The target is a tetratricopeptide repeat protein from Planctomycetota, possibly a single domain of it: MSEIETLVAQQKWKRAQALLQRELLSSPTDHWVWFTLSLTYYEQKQYEQALECSKRAVQLQPDCPLALWHYAGALSMTGREEAAVAIWTVLLEMDIKQVAHGDCGEGMDWALRLINDVQYRLGRYFQRRGKTDLACAAFEKYLHNRAHGVESTYDQRPVKAYLAGTRVAR

The starting binder is an antibody Fv: VH: QVQLVQSGAEVKKPGSSVKVSCKASGGTFNSLIFSWVRQAPGQGLEWMGGIEAEFGTKNYAQKFQGRVTITADESSAYMELSSLRSEDTAVYYCATNEEWSGTEGLAYWGQGTLVTVSS VL: DIQMTQSPSTLSASVGDRVTITCRASQNVQRELAWYQQKPGKAPNLLIYKAYNLYTGVPSRFSGSGSGTEFTLTISSLQPDDLATYYCQQEYDDITFGQGTKVEVK

Modelled complex:
Amino acid sequence: MSEIETLVAQQKWKRAQALLQRELLSSPTDHWVWFTLSLTYYEQKQYEQALECSKRAVQLQPDCPLALWHYAGALSMTGREEAAVAIWTVLLEMDIKQVAHGDCGEGMDWALRLINDVQYRLGRYFQRRGKTDLACAAFEKYLHNRAHGVESTYDQRPVKAYLAGTRVAR
Amino acid sequence: QVQLVQSGAEVKKPGSSVKVSCKASGGTFNSLIFSWVRQAPGQGLEWMGGIEAEFGTKNYAQKFQGRVTITADESSAYMELSSLRSEDTAVYYCATNEEWSGTEGLAYWGQGTLVTVSS
Amino acid sequence: DIQMTQSPSTLSASVGDRVTITCRASQNVQRELAWYQQKPGKAPNLLIYKAYNLYTGVPSRFSGSGSGTEFTLTISSLQPDDLATYYCQQEYDDITFGQGTKVEVK
């Protein structure tokens, strides 16, 4: 594990960022450096800088699931939600084996979690927009996956409560 | 960094209600899911319910259904417990997740509010 | 509700001892398990989330393990600052806590 990866795992964002900025001097076309730099900006709530870095990572490697994920996250946090949805849709359409084992892949468990987190984010987007049928469809897939052992960075409890409420109203 | 500041201690008579407030600052309010957790003297932690700030979605523990009401406005969460009994004497905590993450446990806790129910 | 059972209820140990606390869930909670430390008169502090992830600022002598229904909190070398009550908590469904484990000086 590189020094940068260690600092990221320890959430030492400023130090990781400094090393990544140095790495760009010698590796300006490495999409891993770009989306990892984006992460350091994102976690410091510097979302416009995160957006610029993640956009560059996607330009360099448009098939990288991590680059796409960081780009969609930065788009969402900078108020560009419709663009974020477009990227989340791209992620959902990717072959799961390619997500798991392709260029940026970290294995099947990781890939399933990433895609399930996309389902959650789409469900929230549709819920926020009053698109109840689409929100329910996304959230039902999310909960199905959770019930079959797929993890998530998001809490399923409000999703369960929302779906219970919509069943009563329907 | 999120900080949670609760309303002050209260002394209540049996049969009355209490409403405890929890003001959040230092972060993005809508990123938070609030939980209310109480602790009777010498006892363990007991979850009462919670509210998701962004959407107002609520969950109540089965034990408190019908007696607890949890609400939120733009900066604070509230817990109201009705039909108070002496067994409701406890410290009442509000707690939240890390911003935007609901599966990283209860990262932020208020200072607690002592509610004493006695004649 | 998912019941969480901790053992032991009270544990006496000396500074430097390895301390192990177990938590059992009445049904599968996957890795949705957190551990908290509480000192008298204070709010709980998060130690571990997702069964084995160390929360920011928590000393590395704390570790967690397990998944499904059985979980363990370990303190590799007990320090005076670690004398407290410890709670497990699941968040797979409506939150429930274990009954607590008080760690005392022998």
């Amino acid at each position: 594990m590189s020094e940068i990866e260690t600092l990221v795992a320890q959430q030492k964002w400023k130090r990781a960022q400094a090393l990544l900025q140095r790495e760009l001097l010698s590796s300006p076309t490495d999409h891993w450096v770009w989306f990892t730099l984006s992460l350091t900006y994102y976690e410091q709530k510097q979302y416009e800088q995160a957006l610029e870095c993640s956009k560059r990572a996607v330009q360099l490697q448009p098939d990288c699931p991590l680059a796409l994920w960081h780009y969609a996250g930065a788009l969402s946090m900078t108020g560009r939600e419709e663009a974020a949805v477009a990227i989340w849709t791209v992620l959902l359409e990717m072959d799961i084996k390619q997500v798991a084992h392709g260029d940026c892949g970290e294995g099947m468990d990781w890939a399933l979690r990433l895609i399930n987190d996309v389902q959650y984010r789409l469900g929230r987007y549709f819920q926020r927009r009053g698109k109840t049928d689409l929100a329910c469809a996304a959230f039902e897939k999310y909960l199905h996956n959770r019930a079959h052992g797929v993890e998530s960075t998001y809490d399923q409890r409000p999703v369960k409560a929302y779906l219970a409420g919509t069943r009563v109203a329907r | 960094q999120v900080q949670l500041v609760q309303s002050g201690a209260e002394v209540k008579k049996p049969g009355s209600s209490v409403k405890v407030s929890c003001k959040a600052s230092g972060g993005t309010f809508n990123s938070l899911i609030f939980s209310w957790v109480r602790q009777a003297p010498g006892q363990g932690l007991e979850w009462m319910g919670g509210i998701e700030a962004e959407f107002g979605t609520k969950n109540y523990a089965q034990k408190f259904q019908g007696r607890v009401t949890i609400t939120a406005d733009e900066s604070s969460a509230y817990m109201e417990l009705s039909s108070l009994r002496s067994e409701d004497t406890a410290v009442y905590y509000c707690a939240t997740n890390e911003e935007w993450s609901g599966t990283e446990g209860l990262a932020y806790w208020g200072q607690g509010t002592l509610v004493t129910v006695s004649s | 509700d998912i019941q969480m059972t901790q053992s032991p209820s009270t544990l006496s140990a000396s500074v430097g001892d390895r301390v192990t606390i177990t938590c059992r869930a009445s049904q599968n909670v996957q890795r949705e398990l957190a551990w908290y430390q509480q000192k008298p008169g204070k709010a709980p502090n998060l130690l571990i989330y997702k069964a084995y992830n160390l929360y920011t600022g928590v000393p590395s002598r704390f570790s967690g393990s397990g998944s499904g229904t059985e979980f363990t909190l370990t303190i590799s070398s007990l320090q005076p600052d670690d004398l407290a009550t410890y709670y497990c908590q699941q968040e797979y469904d409506d939150i429930t806590f274990g009954q607590g484990t008080k760690v005392e000086v022998k």

HC and LC mark the binder's heavy and light chains, each numbered sequentially rather than by an antibody scheme. The structures and effects are all computational: predictions, not assays, decide each outcome.

The site spans several helices and a loop running from target Gly149 to Asp155. It is rich in positive charge, and the starting binder forms salt bridges to target Lys45, Arg124, Arg128, Arg146 and Lys160, as well as to the acidic Glu151. Each variant is built on the best design so far, called the baseline, and compared with it.

## Variant 1: HC Glu54Asp/Trp100Val

HC Glu54, in CDR-H2, forms a salt bridge with target Arg128, while HC Trp100, in CDR-H3, rests against target Met77. This variant is predicted to bind less tightly than the baseline, and is set aside.

HC Asp54 keeps the salt bridge, but HC Val100 makes no lasting contact. Losing the broad indole surface is the likelier cost, although the two replacements are not tested separately.

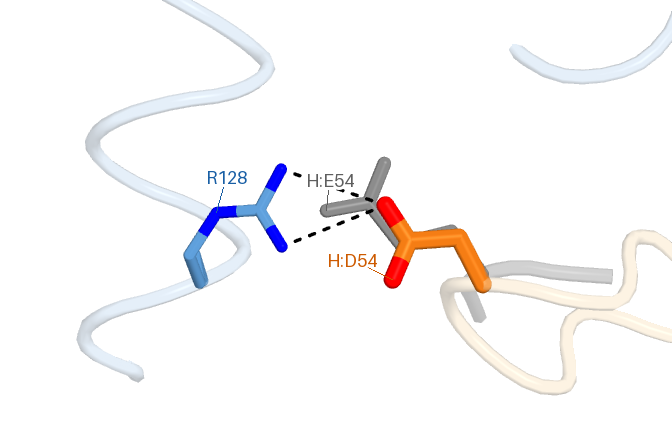
HC Glu54Asp beside target Arg128, with the old side chain gray, the new one orange and the target blue. These views use one predicted model apiece and draw its polar contacts as dashes; the description keeps to bonds found in a majority of the models.

## Variant 2: LC Arg31Thr/Glu32Tyr

These CDR-L1 neighbours pair with opposite charges, LC Arg31 with target Glu151 and LC Glu32 with target Arg146. The predicted outcome is a large loss of affinity, so the baseline stands.

The variant cannot be placed on the target with confidence, leaving its contacts unknown. Removing two adjacent salt bridges at once plausibly leaves this loop without an anchor.

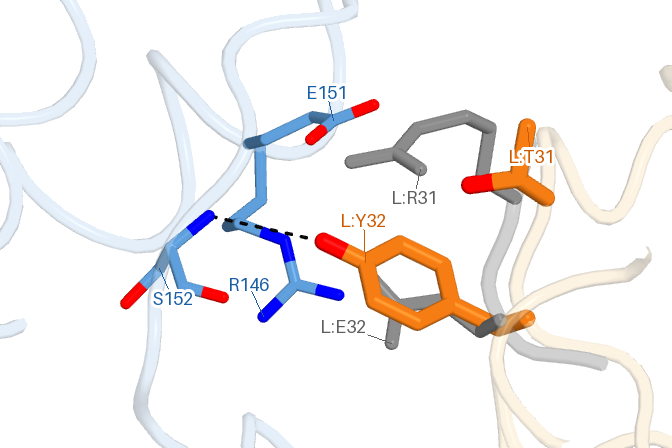
LC Arg31Thr/Glu32Tyr with target Arg146, Glu151 and Ser152.

## Variant 3: HC Asn97Tyr/LC Glu32Asp

HC Asn97, at the base of CDR-H3, has no consistent partner, and LC Glu32 pairs with target Arg146. In this binder, the two replacements are predicted to boost binding, and both enter the baseline.

HC Tyr97 hydrogen-bonds to target Asp155, and the shorter LC Asp32 retains the bridge to Arg146. Elsewhere, HC Glu98 takes over target Lys45 from HC Glu99, and HC Glu54 gains a bridge to target Arg124. Tyrosine's longer reach offers an explanation, but the shorter acid or the rearranged contacts could also contribute.

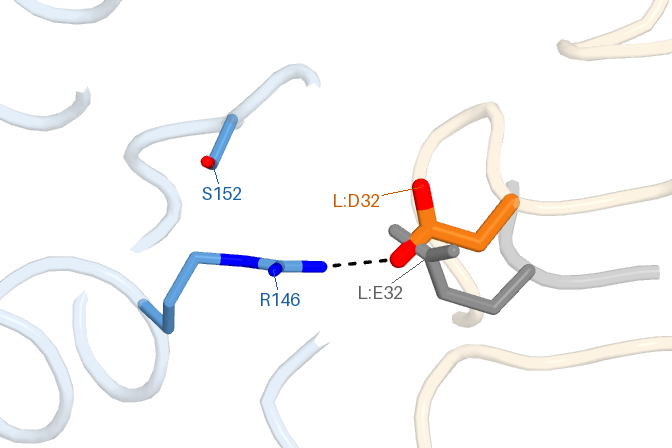
LC Glu32Asp with target Arg146 and Ser152.

## Variant 4: HC Ser35Phe/Tyr97Val

HC Ser35, in CDR-H1, only grazes target Arg157, and HC Tyr97 hydrogen-bonds to target Asp155. Predicted binding goes down sharply, and neither replacement is kept.

HC Phe35 lies against Arg157, while HC Val97 merely brushes Asp155 and Arg157. The binder shifts, forming some new contacts but losing those from CDR-H3 to target Tyr42, Lys45 and Tyr120. The added bulk at 35, the missing hydroxyl at 97, or both may unseat it.

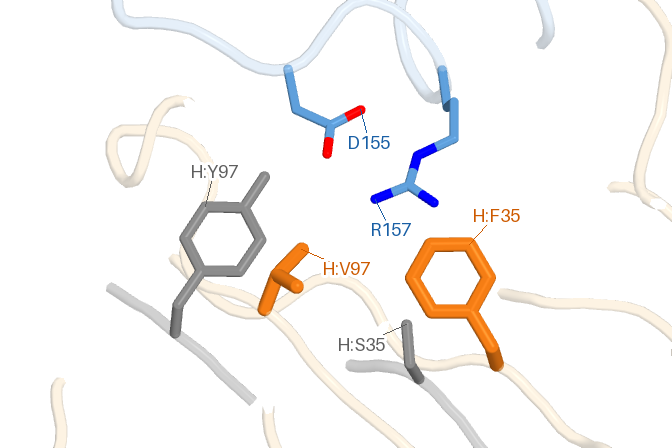
HC Ser35Phe/Tyr97Val with target Asp155 and Arg157.

## Variant 5: HC Tyr97Asn/LC Ile95Val

HC Tyr97, the partner of target Asp155, reverts to asparagine, and LC Ile95, which sits against target Arg157 from CDR-L3, loses a carbon. The short version: predicted binding is much worse, and the baseline is unchanged.

HC Asn97 again finds no regular partner, and LC Val95 hardly reaches Arg157. The bridges from HC Glu54 to target Arg124 and from HC Glu98 to target Lys45 also disappear. Both side chains seem too short, though their shares of the loss are unknown.

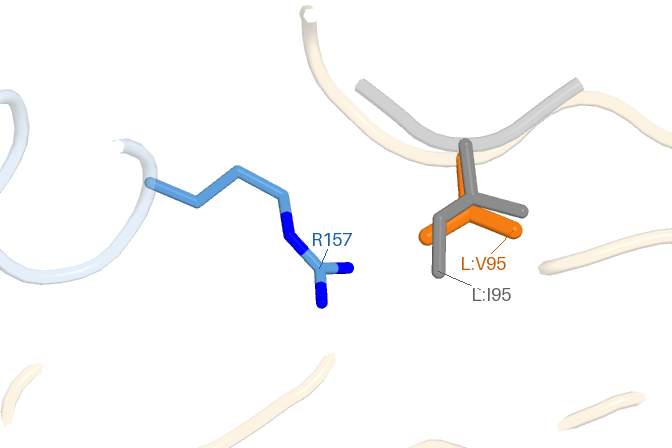
LC Ile95Val beside target Arg157.

## Variant 6: HC Glu99Met/LC Asp32Gly

HC Glu99 lies against target Tyr120, hydrogen-bonds to it and forms a salt bridge with target Arg124. LC Asp32 pairs with target Arg146. This variant is expected to bind far less tightly than the baseline, and is dropped.

No reliable binding arrangement emerges. Neither methionine nor glycine can pair with an arginine's charge, so the probable cause is the removal of an anchor from each chain.

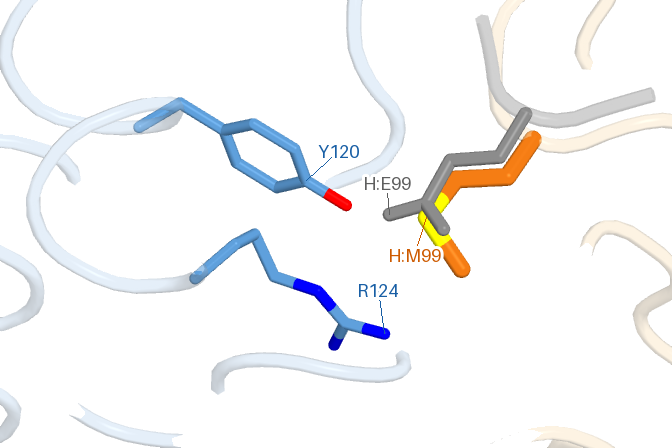
HC Glu99Met with target Tyr120 and Arg124.

## Variant 7: HC Glu104Trp

HC Glu104, in CDR-H3, touches target Tyr154 and hydrogen-bonds to the backbone of target Asp155, whose like charge is close by. The predicted outcome is a loss of affinity, and glutamate stays.

HC Trp104 rests on Asp155 without that hydrogen bond, and CDR-H3 loses its backbone bonds to target Tyr42 and Glu43. Removing the charge repulsion is evidently not enough: a bulky ring probably disturbs the loop where a smaller polar group fits.

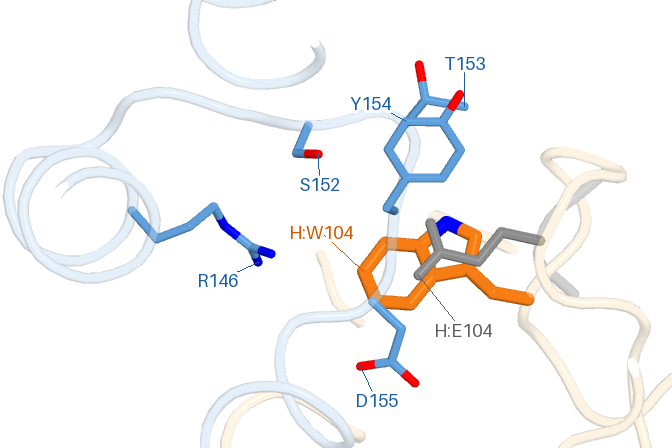
HC Glu104Trp with target Arg146, Ser152, Thr153, Tyr154 and Asp155.

## Variant 8: LC Asp94Arg

LC Asp94, in CDR-L3, makes only glancing contact with target Arg157. In this binder, the replacement is predicted to reduce binding greatly, and it is not carried forward.

The modelled placement becomes uncertain. Reversing the charge near Arg157 probably introduces repulsion, which can act even where direct contact is slight.

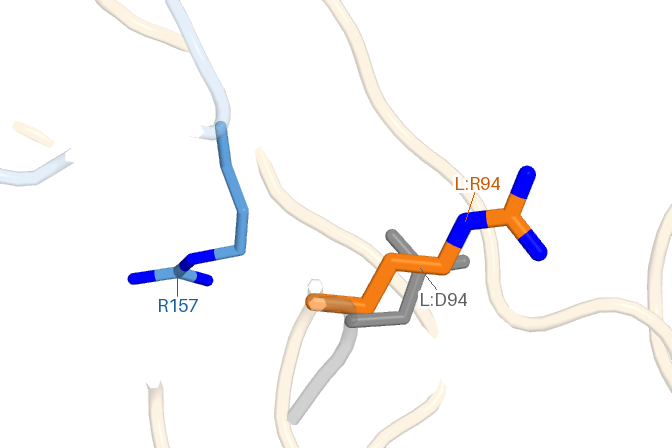
LC Asp94Arg near target Arg157, with the variant overlaid on the baseline's pose.

## Variant 9: LC Asp32Tyr

This replacement changes only LC Asp32, the salt-bridge partner of target Arg146. Predicted binding goes down, so aspartate remains.

LC Tyr32 lies against target Arg146 and Glu151 and hydrogen-bonds to the backbone of target Ser152. Farther away, HC Glu54 loses its bridge to target Arg124. The ring's new contacts apparently cannot make up for the missing negative charge.

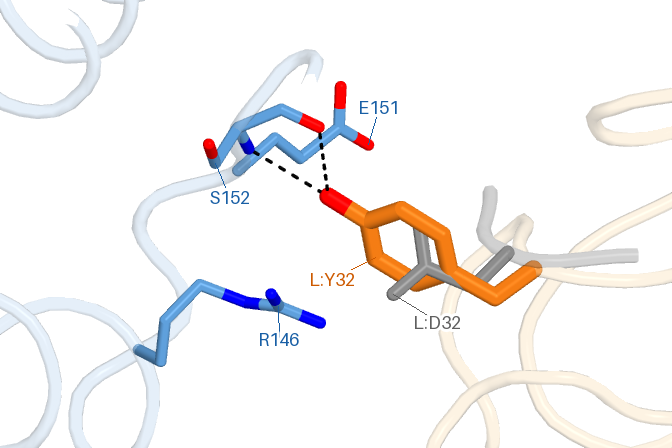
LC Asp32Tyr with target Arg146, Glu151 and Ser152.

## Variant 10: HC Glu52Asp

HC Glu52, in CDR-H2, both leans on target Arg124 and forms a salt bridge with it. The short version: predicted binding is better, and this variant becomes the baseline.

HC Asp52 keeps the bridge, and HC Phe55 regains contact with Arg124 while HC Glu54 lets go of it. The shorter acid may leave room for the phenyl ring and have less flexibility to give up on binding. Some other packing is lost, so the contacts only partly explain the gain.

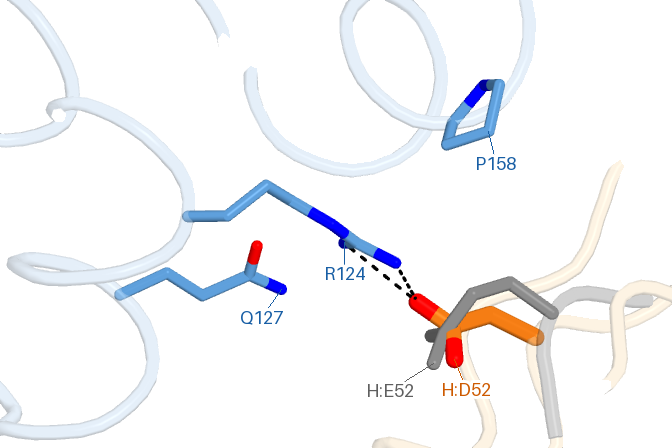
HC Glu52Asp with target Arg124, Gln127 and Pro158.

## Variant 11: HC Glu104Asn/LC Gln30Leu

HC Glu104 now touches target Thr153 and Tyr154, still near the like charge of target Asp155. LC Gln30, in CDR-L1, hydrogen-bonds to the side chain and backbone of target Arg146 and touches target Glu151. This variant is predicted to bind more tightly than the baseline, and both replacements are kept.

HC Asn104 hydrogen-bonds to the backbone of Thr153, while LC Leu30 trades hydrogen bonds for packing against target Gly149 and Glu151. Asparagine removes the repulsion without tryptophan's bulk, and leucine may cover the target loop better. Either could account for the gain.

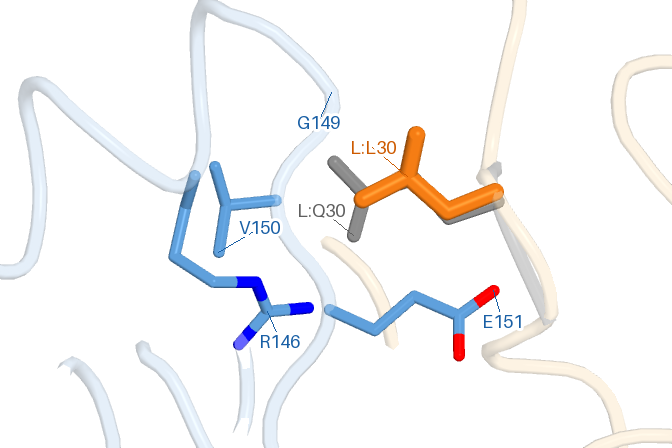
LC Gln30Leu with target Arg146, Gly149, Val150 and Glu151.

## Variant 12: HC Ser31Asp/Ser101Gly

HC Ser31, in CDR-H1, has no persistent contact, whereas HC Ser101, in CDR-H3, hydrogen-bonds to target Glu43. The predicted outcome is a large loss of affinity, and both serines stay.

No trustworthy pose is found. Glycine removes the hydroxyl and, next to HC Gly102, may make the loop too flexible. The added charge at 31 could also be responsible.

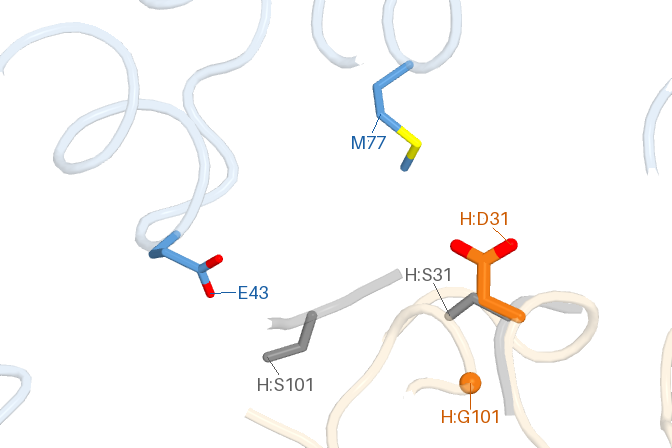
HC Ser31Asp/Ser101Gly with target Glu43 and Met77, with the variant overlaid on the baseline's pose.

## Variant 13: LC Arg31Ser

LC Arg31 lies along target Glu151 and forms a salt bridge with it. In this binder, the replacement is predicted to leave binding about the same, and the baseline keeps arginine.

LC Ser31 hydrogen-bonds to Glu151 through both side chain and backbone, apparently compensating for the bridge, although LC Asp32 now sits near Glu151's like charge. This suggests that the loss in variant 2 owes more to position 32, but the baselines differ and threonine is not tested alone.

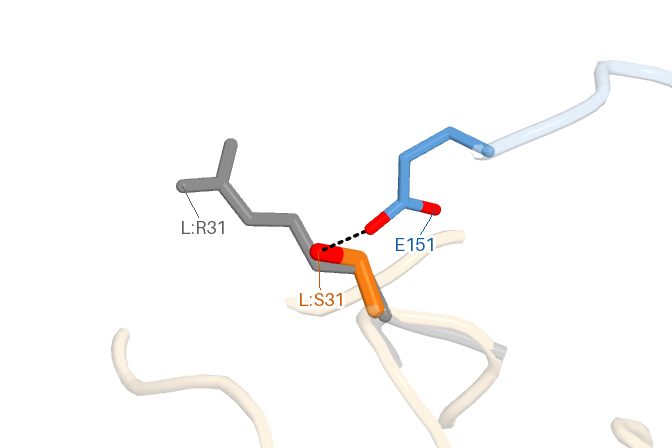
LC Arg31Ser beside target Glu151.

## Variant 14: LC Asp32Gly/Asp93Glu

LC Asp32 pairs with target Arg146, and LC Asp93, in CDR-L3, with target Lys160. Predicted binding goes down steeply, and the variant is rejected.

LC Glu93 preserves its salt bridge, while LC Gly32 makes no sustained contact. The lost bridge to Arg146 is the likelier cause, since every variant lacking an acid at 32 fares worse, though a cost from the longer acid at 93 cannot be excluded.

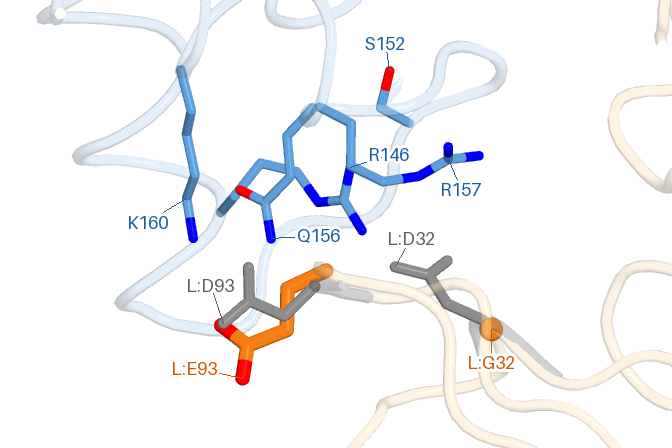
LC Asp32Gly/Asp93Glu with target Arg146, Ser152, Gln156, Arg157 and Lys160.

## The best design

Variant 11 is the best overall, carrying HC Glu52Asp/Asn97Tyr/Glu104Asn and LC Gln30Leu/Glu32Asp. Its interface is modelled with confidence, and it is predicted to bind far better than the starting Fv.

Its sequence is: VH: QVQLVQSGAEVKKPGSSVKVSCKASGGTFNSLIFSWVRQAPGQGLEWMGGIDAEFGTKNYAQKFQGRVTITADESSAYMELSSLRSEDTAVYYCATYEEWSGTNGLAYWGQGTLVTVSS VL: DIQMTQSPSTLSASVGDRVTITCRASQNVLRDLAWYQQKPGKAPNLLIYKAYNLYTGVPSRFSGSGSGTEFTLTISSLQPDDLATYYCQQEYDDITFGQGTKVEVK

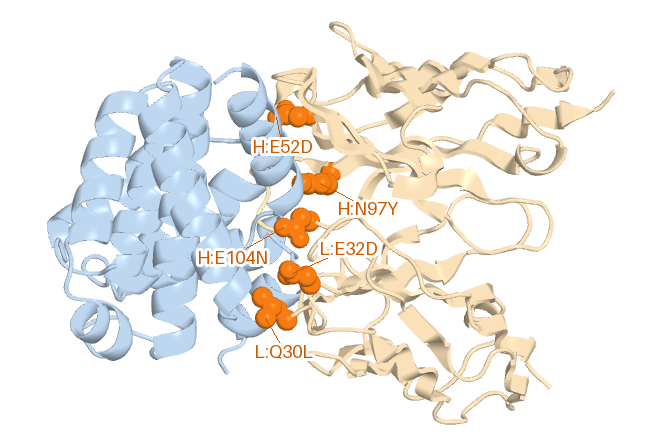
The whole final complex, with the target pale blue, the binder pale orange and the side chains that differ from the start as orange spheres.

## What this target wants

The predictions favor acids facing the target's basic residues. The best-supported are an acid at LC 32 for target Arg146 and aspartate rather than glutamate at HC 52 for target Arg124. HC Glu54, Glu98 and Glu99 and LC Asp93 complete the pattern, meeting target Arg128, Lys45, Arg124 and Lys160 respectively.

At the target's acidic spots, the predictions favor neutral hydrogen-bond donors: HC Tyr97 for Asp155, HC Ser101 for Glu43 and HC Asn104 for the Thr153 backbone near Asp155. Target Glu151 accepts either arginine or serine at LC 31. Packing comes from HC Trp100 against target Met77, Tyr120, Arg121, Arg124 and Tyr154, from HC Phe55 against target Arg124, Gln127 and Arg128, and from LC Leu30 and Ile95 against the Gly149 loop and Arg157 respectively. Support for these choices comes mostly from paired replacements or modelled contacts.

The clearest predicted hazards are losing the acid at LC 32, placing arginine at LC 94 and putting tryptophan at HC 104. Paired replacements also caution against bulk at HC 35, neutralizing HC 99, and shrinking HC 97, 100 or 101 or LC 95.